Seventeen Positions Toward a RelE/ParE Toxin: A Minibinder Walk-Through

The target is a type II toxin-antitoxin system RelE/ParE family toxin from the Terrabacteria group.

Target sequence: MNLKYKVTFSSEAEKNLRKIDRVTARRIFISLEELSNDPFNNPNTKKMKGKEGMIFRLRVGAYRIIYEVLNNELIIFVVRIGPRGDIYK

Starting binder, 90 residues: GVERLYRIVRGLKKRFRELVASGANSPEVRKWAFKARDALAKLTLLAHELEGIEERGKEWSEEKVAEAERLIRAVRKYLEKYREEVEAAQ

A model of the two together, with the target as the first chain:
């Protein structure tokens, strides 16, 4: 296993996490660790529509985690964390 | 239209990648690199949102256009600071 991705968080995602209860936040961190080890075979992910960037959403319970895969840097950059819903539709 | 916005985003991402490739790693470089990445990610997501609005046959609100313009200016500012710190570290 030589393709582990580093998970980093935007300033917005960090603020989002502070508003989320500790149990849910722990589930999110566990899910992100799983994603970091196998980002392209996770059944809870979906590539988001859009013409620019490798941007995906990961579902964890009632929450969506929006992240960008920076493949050349082996980084998963978490951009936003929020409840399921139409945040950008 | 949204194609012009995507061209701007791609150009800014190219500038960002070139600075990352320099390998500079001072605390000041890391500060501005993070700010640039953060703003660029927000801009990319906004571009996706604006594309969706356009696909539904709707016009962009003045507020959304202003937000895009603010983010473009922020990314440009952060990339210039980033570039300055990379040069100072060499």
């Amino acid at each position: 296993m030589n393709l582990k991705y580093k998970v980093t968080f935007s300033s917005e995602a960090e603020k989002n996490l502070r508003k989320i209860d500790r149990v849910t936040a722990r589930r999110i961190f566990i899910s992100l660790e799983e994603l970091s080890n196998d980002p392209f075979n996770n059944p809870n992910t979906k590539k988001m529509k859009g013409k620019e960037g490798m941007i995906f959403r990961l579902r964890v319970g009632a929450y969506r985690i929006i992240y960008e895969v920076l493949n050349n840097e082996l980084i998963i950059f978490v951009v936003r964390i929020g409840p399921r819903g139409d945040i950008y539709k | 239209g949204v194609e012009r916005l995507y061209r701007i985003v791609r150009g800014l991402k190219k500038r960002f990648r070139e600075l990352v490739a320099s390998g500079a790693n001072s605390p000041e470089v890391r500060k501005w690199a993070f700010k640039a990445r953060d703003a660029l990610a927000k801009l990319t997501l906004l571009a996706h949102e604006l594309e969706g609005i356009e696909e539904r046959g709707k016009e962009w609100s003045e507020e959304k256009v202003a937000e895009a313009e603010r983010l473009i200016r922020a990314v440009r500012k952060y990339l210039e600071k980033y570039r300055e710190e990379v040069e100072a570290a060499q």

All structures and binding effects described here were computed from models, and none has been tested by experiment.

The first mutant was made from the starting design, which was the running best at that point. It carried Tyr6His, in helix 1 of the binder. Tyr6 had hydrogen-bonded to the backbone of the target's Lys51 and rested against the target's Lys51 and Glu52. After Tyr6His, the binder was predicted to bind more loosely, so the starting design stayed the running best. His6 still touched Lys51, but the hydrogen bond and the contact with Glu52 were gone. Histidine probably covered less of this loop, without bringing a negative charge to suit the lysine.

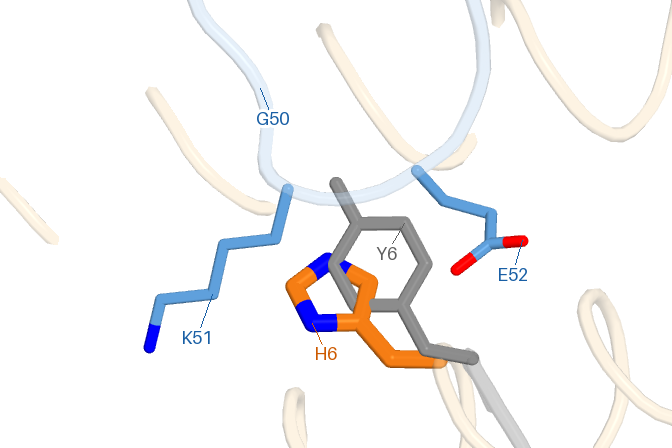
Close-up of Tyr6His with the target's Gly50, Lys51 and Glu52; the old side chain is gray, the new one orange and the target's residues blue. In every panel, a dashed line is a polar contact in that particular model; some don't hold up in repeat predictions, and the text doesn't count them.

The next mutant carried Asp38Glu, in helix 2. Asp38 had hydrogen-bonded to the target's Ser11, at both its backbone and its side chain. The Asp38Glu variant, set against the running best, was predicted to be a much stronger binder of the target, and it became the new running best. Glu38 kept the hydrogen bond to the backbone of Ser11 and also touched Ser10. Nearby, the binder's Lys42 formed a salt bridge with the target's Glu12. The extra length of glutamate, with the charge unchanged, may have suited this site better, though these modest contact changes do not fully explain so large a gain.

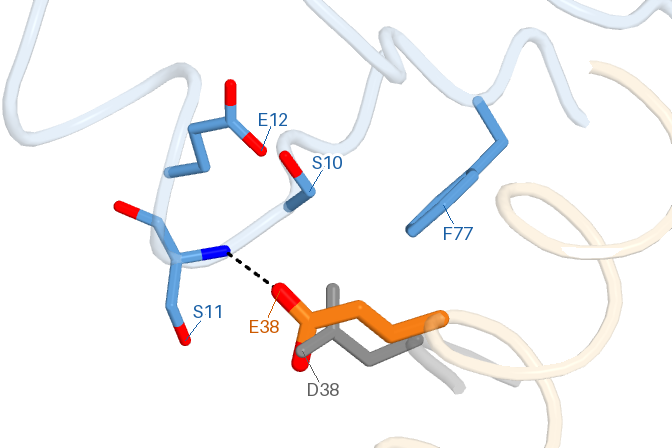
Close-up of Asp38Glu with the target's Ser10, Ser11, Glu12 and Phe77.

Two mutations were then made together: Lys42Arg in helix 2 and Lys64Gly in helix 3. Lys42 had held the salt bridge with the target's Glu12, while Lys64 had no steady contact with the target. According to the structural model, the pair decreased binding to the target, and it was not carried forward. Arg42 kept the salt bridge but sat close to the target's Arg80, and Gly64 touched nothing on the target. Repulsion between the two arginines may have contributed, but the effect of Lys64Gly was never separated from it.

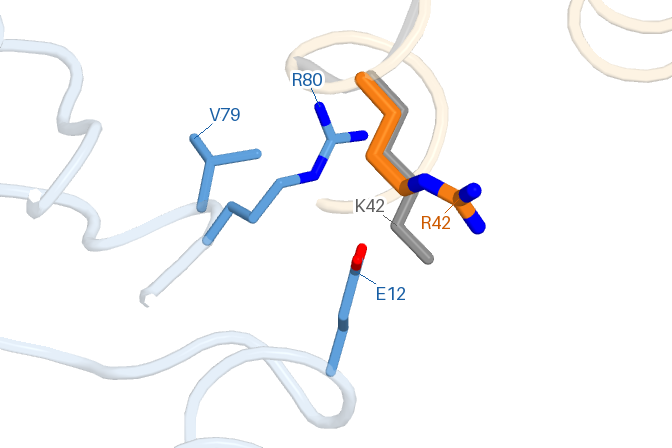
Close-up of Lys42Arg with the target's Glu12, Val79 and Arg80.

Another pair followed: Lys13Arg in helix 1 and Ala41Ser in helix 2. Lys13 had formed a salt bridge with the target's Glu68, and Ala41 had rested against the target's Phe77 and Val79. Lys13Arg with Ala41Ser, compared with the running best, was predicted to enhance affinity for the target, and the double mutant became the new running best. Arg13 kept the salt bridge with Glu68. Ser41 hydrogen-bonded to that same glutamate and stayed against Phe77, giving up Val79. The added polar contact with Glu68 may have helped, but the two mutations share the credit.

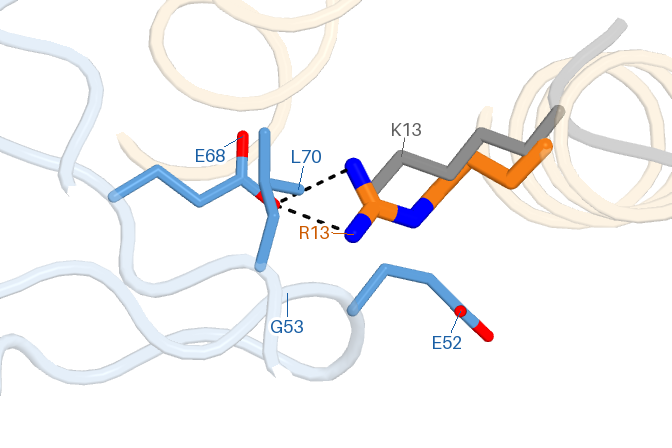
Close-up of Lys13Arg with the target's Glu52, Gly53, Glu68 and Leu70.

Leu45Asn came next, in helix 2. Leu45 had been in contact with the target's Met48, Ile55 and Ile66, and with Arg80 beside them. For the Leu45Asn variant, predicted affinity for the target relative to the running best fell sharply, and the mutation was dropped. The model did not settle on a reliable placement for this binder, so there were no new contacts to read. The likely problem was polarity: asparagine put an amide where the target offers mostly hydrophobic side chains.

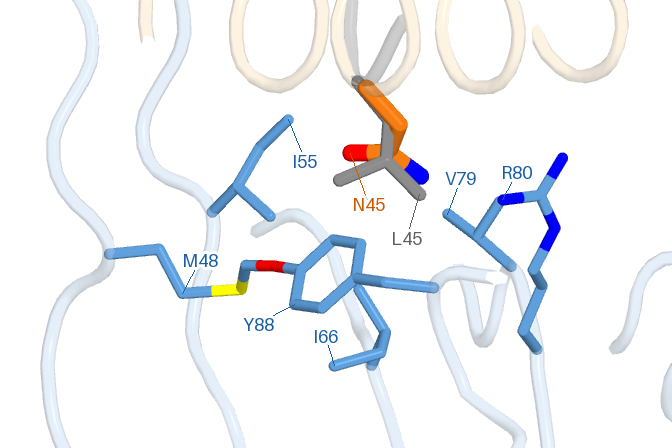
Close-up of Leu45Asn, laid onto the earlier design's pose, with the target's Met48, Ile55, Ile66, Val79, Arg80 and Tyr88.

The next mutant paired Thr44Arg with Leu45Pro, neighbors in helix 2. Thr44 had touched the target's Glu52 and Ile55, and Leu45 had the same hydrophobic contacts as before. After Thr44Arg and Leu45Pro, the binder was predicted to bind far more loosely, and the running best did not change. Again no trustworthy placement emerged, and so no contacts could be compared. Proline tends to disrupt a helix when placed within one, which may be why the interface was lost, but the share due to Thr44Arg is unknown.

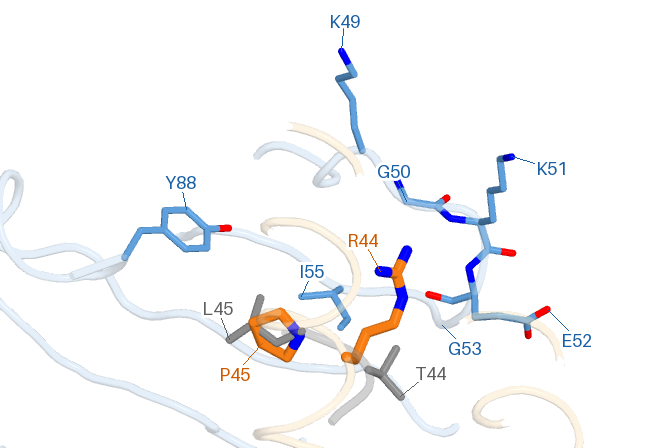
Close-up of Thr44Arg and Leu45Pro, laid onto the earlier design's pose, with the target's Lys49, Gly50, Lys51, Glu52, Gly53, Ile55 and Tyr88.

Glu84Arg reversed a charge in helix 3, at a position where the old residue had no steady contact with the target. The Glu84Arg variant, set against the running best, was predicted to be an equivalent binder of the target, and it was not kept. Arg84 did not touch the target either. Elsewhere, the binder's Glu3 gained a salt bridge with the target's Lys51, and Leu45 lost its contact with Arg80. A position this far from the interface probably has little direct influence on binding.

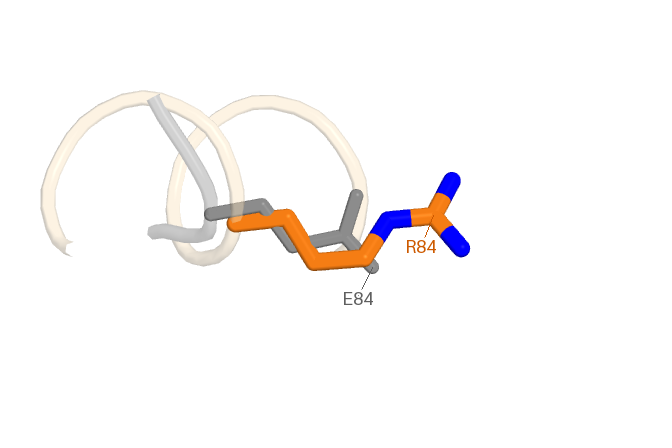
Close-up of Glu84Arg, where no target residue is close enough to be drawn.

Val65Ile was also in helix 3, and Val65 likewise had no steady contact with the target. According to the structural model, Val65Ile left binding to the target essentially unaffected, and the running best stayed in place. Ile65 made no contact with the target, and no other contact changed. The swap was between two similar hydrophobic side chains away from the interface, so a neutral result is unsurprising.

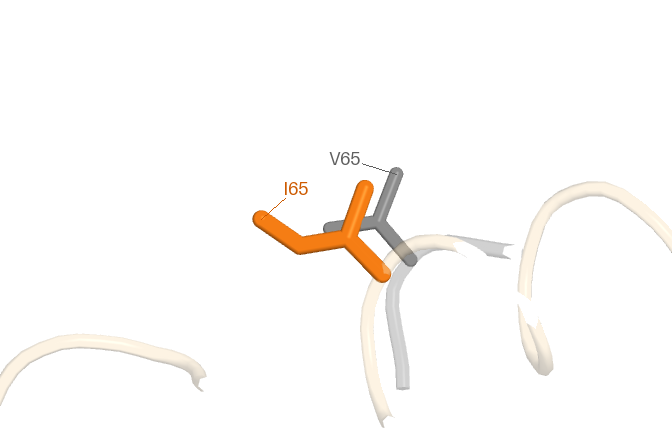
Close-up of Val65Ile, where no target residue is close enough to be drawn.

The next mutant combined Arg17Leu in helix 1 with Leu45Phe in helix 2. Arg17 had only grazed the target's Asn72, while Leu45 lay against Met48, Ile55, Ile66 and Arg80. Arg17Leu with Leu45Phe, compared with the running best, was predicted to reduce affinity for the target, and neither mutation was carried forward. Leu17 settled against Asn72, and Phe45 kept all of the old contacts and added Val79. Around it, however, His48 lost its hydrogen bond to the backbone of the target's Lys49, the binder's Glu51 lost the target's Lys51, and Glu55 lost a salt bridge with Lys49. The bulkier phenylalanine may have disturbed these neighbors, although Arg17Leu could also have played a part.

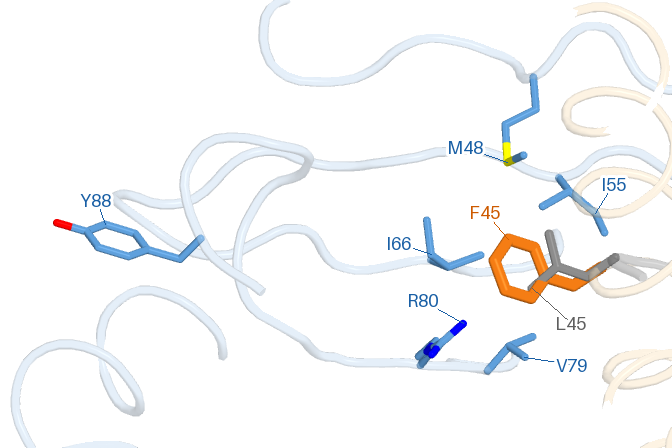
Close-up of Leu45Phe with the target's Met48, Ile55, Ile66, Val79, Arg80 and Tyr88.

Arg13His and Val20Glu, both in helix 1, were tried together. Arg13 had formed the salt bridge with the target's Glu68, and Val20 had rested against the target's Glu73. For the variant with Arg13His and Val20Glu, predicted affinity for the target relative to the running best fell by a wide margin, and the pair was rejected. His13 was left with only a slight touch on Glu68, and Glu20 sat close to Glu73, a residue of like charge. Poorer charge matching against this acidic part of the target is the likely reason, but the two mutations cannot be weighed separately.

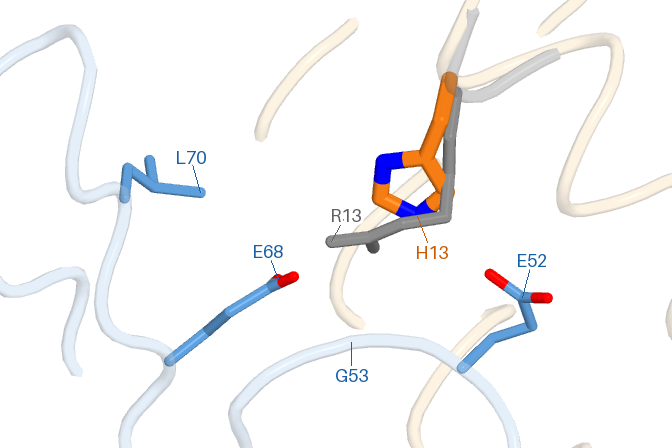
Close-up of Arg13His with the target's Glu52, Gly53, Glu68 and Leu70.

Lys42Phe returned to the position in helix 2 where lysine formed a salt bridge with the target's Glu12. After Lys42Phe, the binder was predicted to bind about as before, and the running best kept its lysine. Phe42 gave up the salt bridge but lay against Glu12, Val79 and Arg80. The binder's Glu38 also hydrogen-bonded to the side chain of the target's Ser11, while Phe16 lost its contact with Glu73. The broader contact of the aromatic ring may have made up for the lost charge pairing.

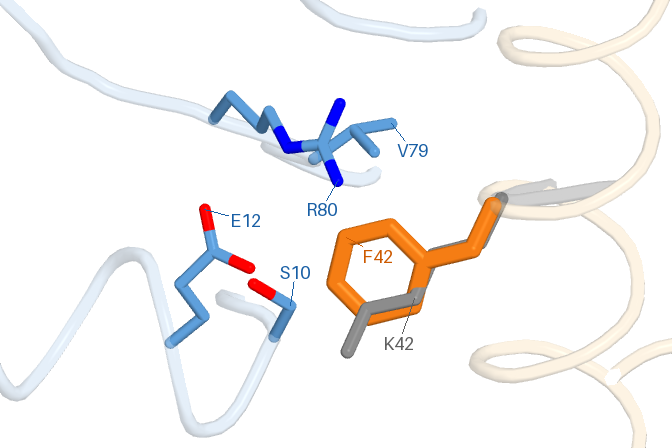
Close-up of Lys42Phe with the target's Ser10, Glu12, Val79 and Arg80.

Val20Leu was a small change in helix 1, where Val20 touched the target's Glu73. The Val20Leu variant, set against the running best, was predicted to be a roughly equal binder of the target, and it was not adopted. Leu20 still rested against Glu73, although the binder's Phe16 no longer did. Both side chains are hydrophobic and similar in size, which probably explains the small effect.

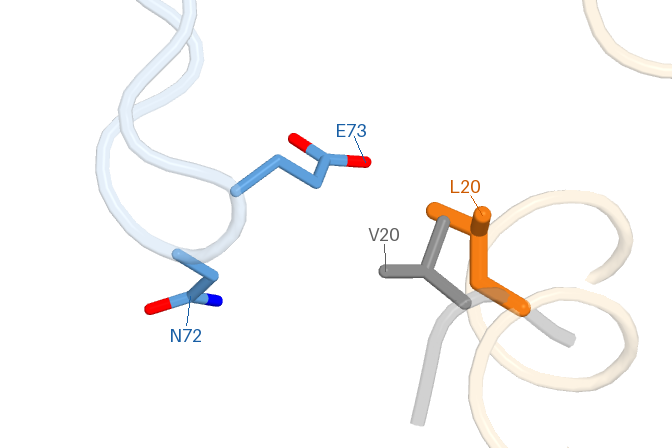
Close-up of Val20Leu with the target's Asn72 and Glu73.

Phe34Tyr was in helix 2, where Phe34 lay against the target's Phe77. According to the structural model, Phe34Tyr left binding to the target largely unaffected, and phenylalanine remained in the running best. Tyr34 stayed against Phe77 and gained hydrogen bonds to the backbone of the target's Phe9 and Ser11. At the other end of the helix, the binder's Glu55 lost its salt bridge with Lys49. Keeping an aromatic ring beside Phe77 probably preserved the main contact, but why the new hydrogen bonds brought no predicted gain is unclear.

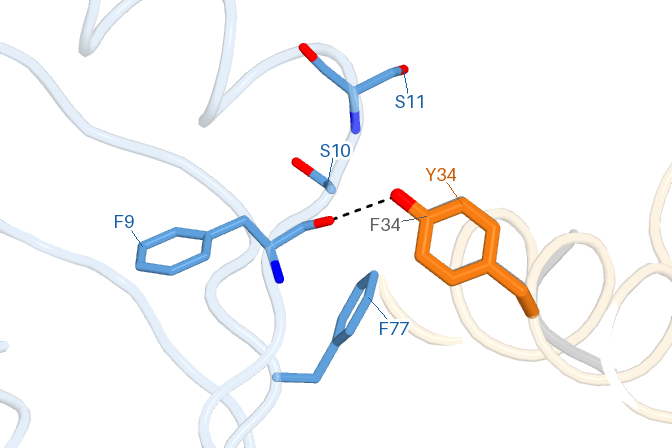
Close-up of Phe34Tyr with the target's Phe9, Ser10, Ser11 and Phe77.

Arg17Leu appeared again, this time with Leu45Ile. As before, Arg17 only grazed the target's Asn72, and Leu45 lay against Met48, Ile55, Ile66 and Arg80. Arg17Leu with Leu45Ile, compared with the running best, was predicted to reduce affinity for the target, and the running best was unchanged. Leu17 made no more of Asn72 than arginine had. Ile45 touched Ile55, Ile66 and Val79 but lost Met48 and Arg80. The different shape of isoleucine may have filled this site less well, though Arg17Leu again leaves the cause uncertain.

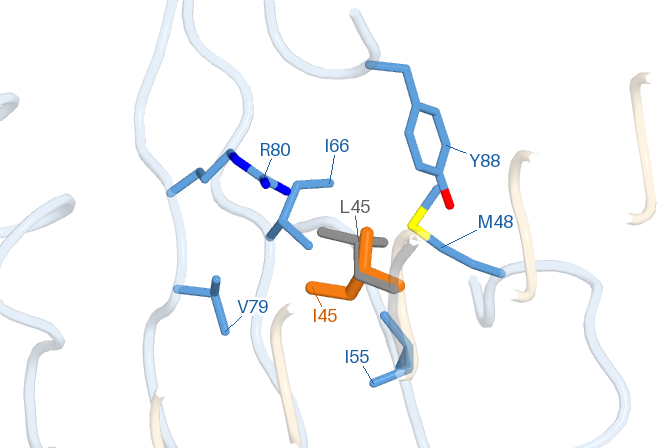
Close-up of Leu45Ile with the target's Met48, Ile55, Ile66, Val79, Arg80 and Tyr88.

Glu51Tyr was near the end of helix 2, where the binder's Glu51 rested against the target's Lys51. For the Glu51Tyr variant, predicted affinity for the target relative to the running best rose, and the mutant became the new running best. Tyr51 reached across the target's Lys49, Gly50 and Lys51. The binder's Glu3 gained a salt bridge with the target's Lys51, and Tyr6 touched Gly50. Some contacts were lost, including a hydrogen bond from His48 to the backbone of Lys49. The large aromatic ring probably covered this loop better than glutamate had.

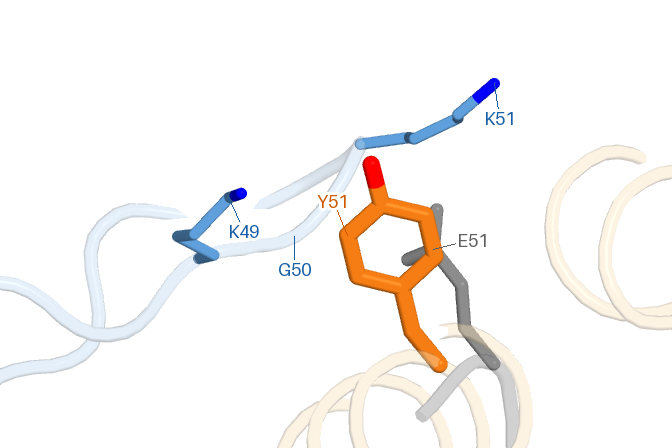
Close-up of Glu51Tyr with the target's Lys49, Gly50 and Lys51.

Tyr6Glu revisited helix 1. In the running best, Tyr6 touched the target's Gly50, Lys51 and Glu52 and hydrogen-bonded to the backbone of Lys51. After Tyr6Glu, the binder was predicted to bind about equally well, and tyrosine was retained. Glu6 kept Lys51 and Glu52 but lost Gly50 and the hydrogen bond. His48 gained a hydrogen bond to the backbone of Gly50, while Glu3 lost its contacts with Lys51. A negative charge near Lys51 may have offset the loss of the ring.

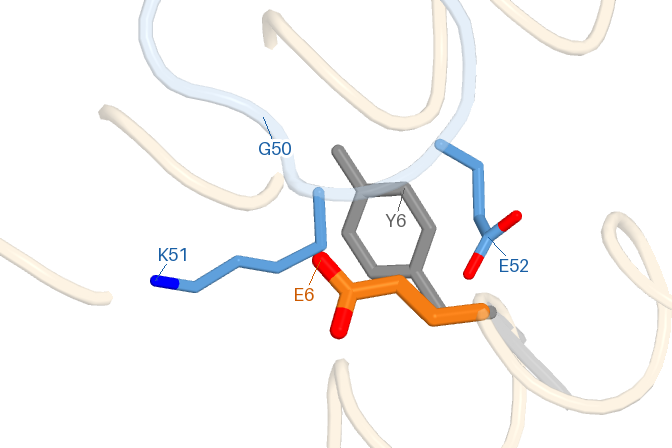
Close-up of Tyr6Glu with the target's Gly50, Lys51 and Glu52.

Phe34Met returned to helix 2, where Phe34 still lay against the target's Phe77. The Phe34Met variant, set against the running best, was predicted to be a weaker binder of the target, and it was not carried forward. Met34 still touched Phe77, but the binder's Glu3 lost its salt bridge with Lys51, and Arg13 lost one with Glu52. The loss of the aromatic ring beside Phe77 is a plausible cause.

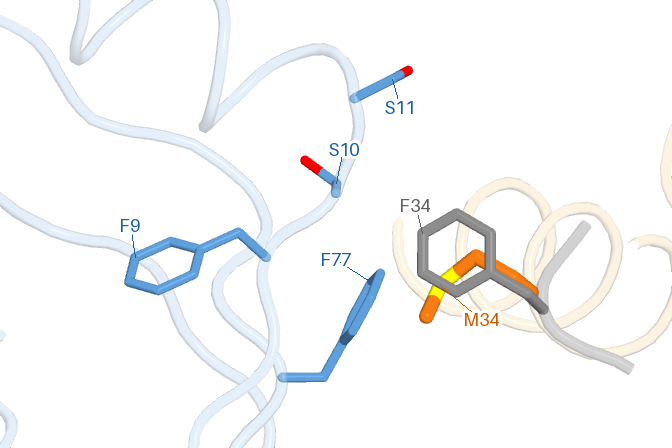
Close-up of Phe34Met with the target's Phe9, Ser10, Ser11 and Phe77.

The overall best was therefore the Glu51Tyr mutant, which also carried Asp38Glu, Lys13Arg and Ala41Ser. It was predicted to bind far more tightly than the starting design.

Final binder: GVERLYRIVRGLRKRFRELVASGANSPEVRKWAFKAREALSKLTLLAHELYGIEERGKEWSEEKVAEAERLIRAVRKYLEKYREEVEAAQ

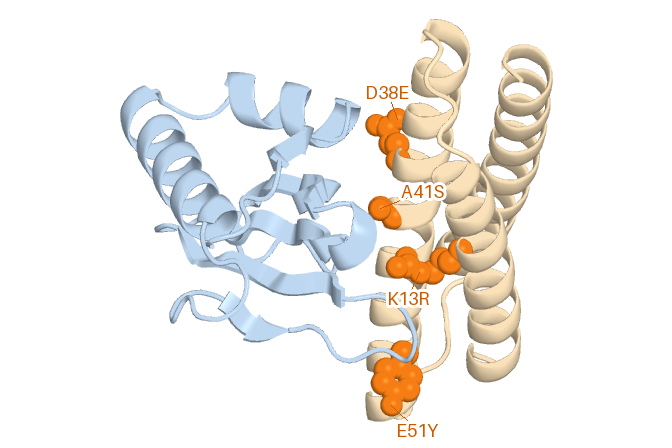
The whole final complex, with the target in pale blue, the binder in pale orange and the side chains that differ from the start as orange spheres.

What this target appears to want is a binder whose first two helices carry the interface. At the center of helix 2, the predictions favor leucine at position 45, against the target's Met48, Ile55, Ile66 and Val79. Asparagine alone was predicted to be very harmful there; proline, phenylalanine and isoleucine also did worse, but always alongside another mutation. Position 34 favors an aromatic ring beside Phe77: phenylalanine and tyrosine were level, and methionine was worse.

Charge and length matter around this core. Position 38 favors glutamate over aspartate near Ser10 and Ser11. Position 13 seems to suit a basic side chain facing Glu68, and arginine with Ser41 beat lysine with Ala41, although neither change was tested alone. Position 20 accepts valine or leucine; an acid there, near Glu73, is best avoided, with the caution that it was tried only together with Arg13His.

Over the loop from Lys49 to Glu52, position 51 favors tyrosine over glutamate. Position 6 tolerates tyrosine or glutamate, while histidine did worse in the starting design. Position 42 accepts lysine or phenylalanine; arginine, close to the target's Arg80, is doubtful. In helix 3, the changes at positions 65 and 84 made little predicted difference, so the predictions favor spending effort on the two helices that touch the target.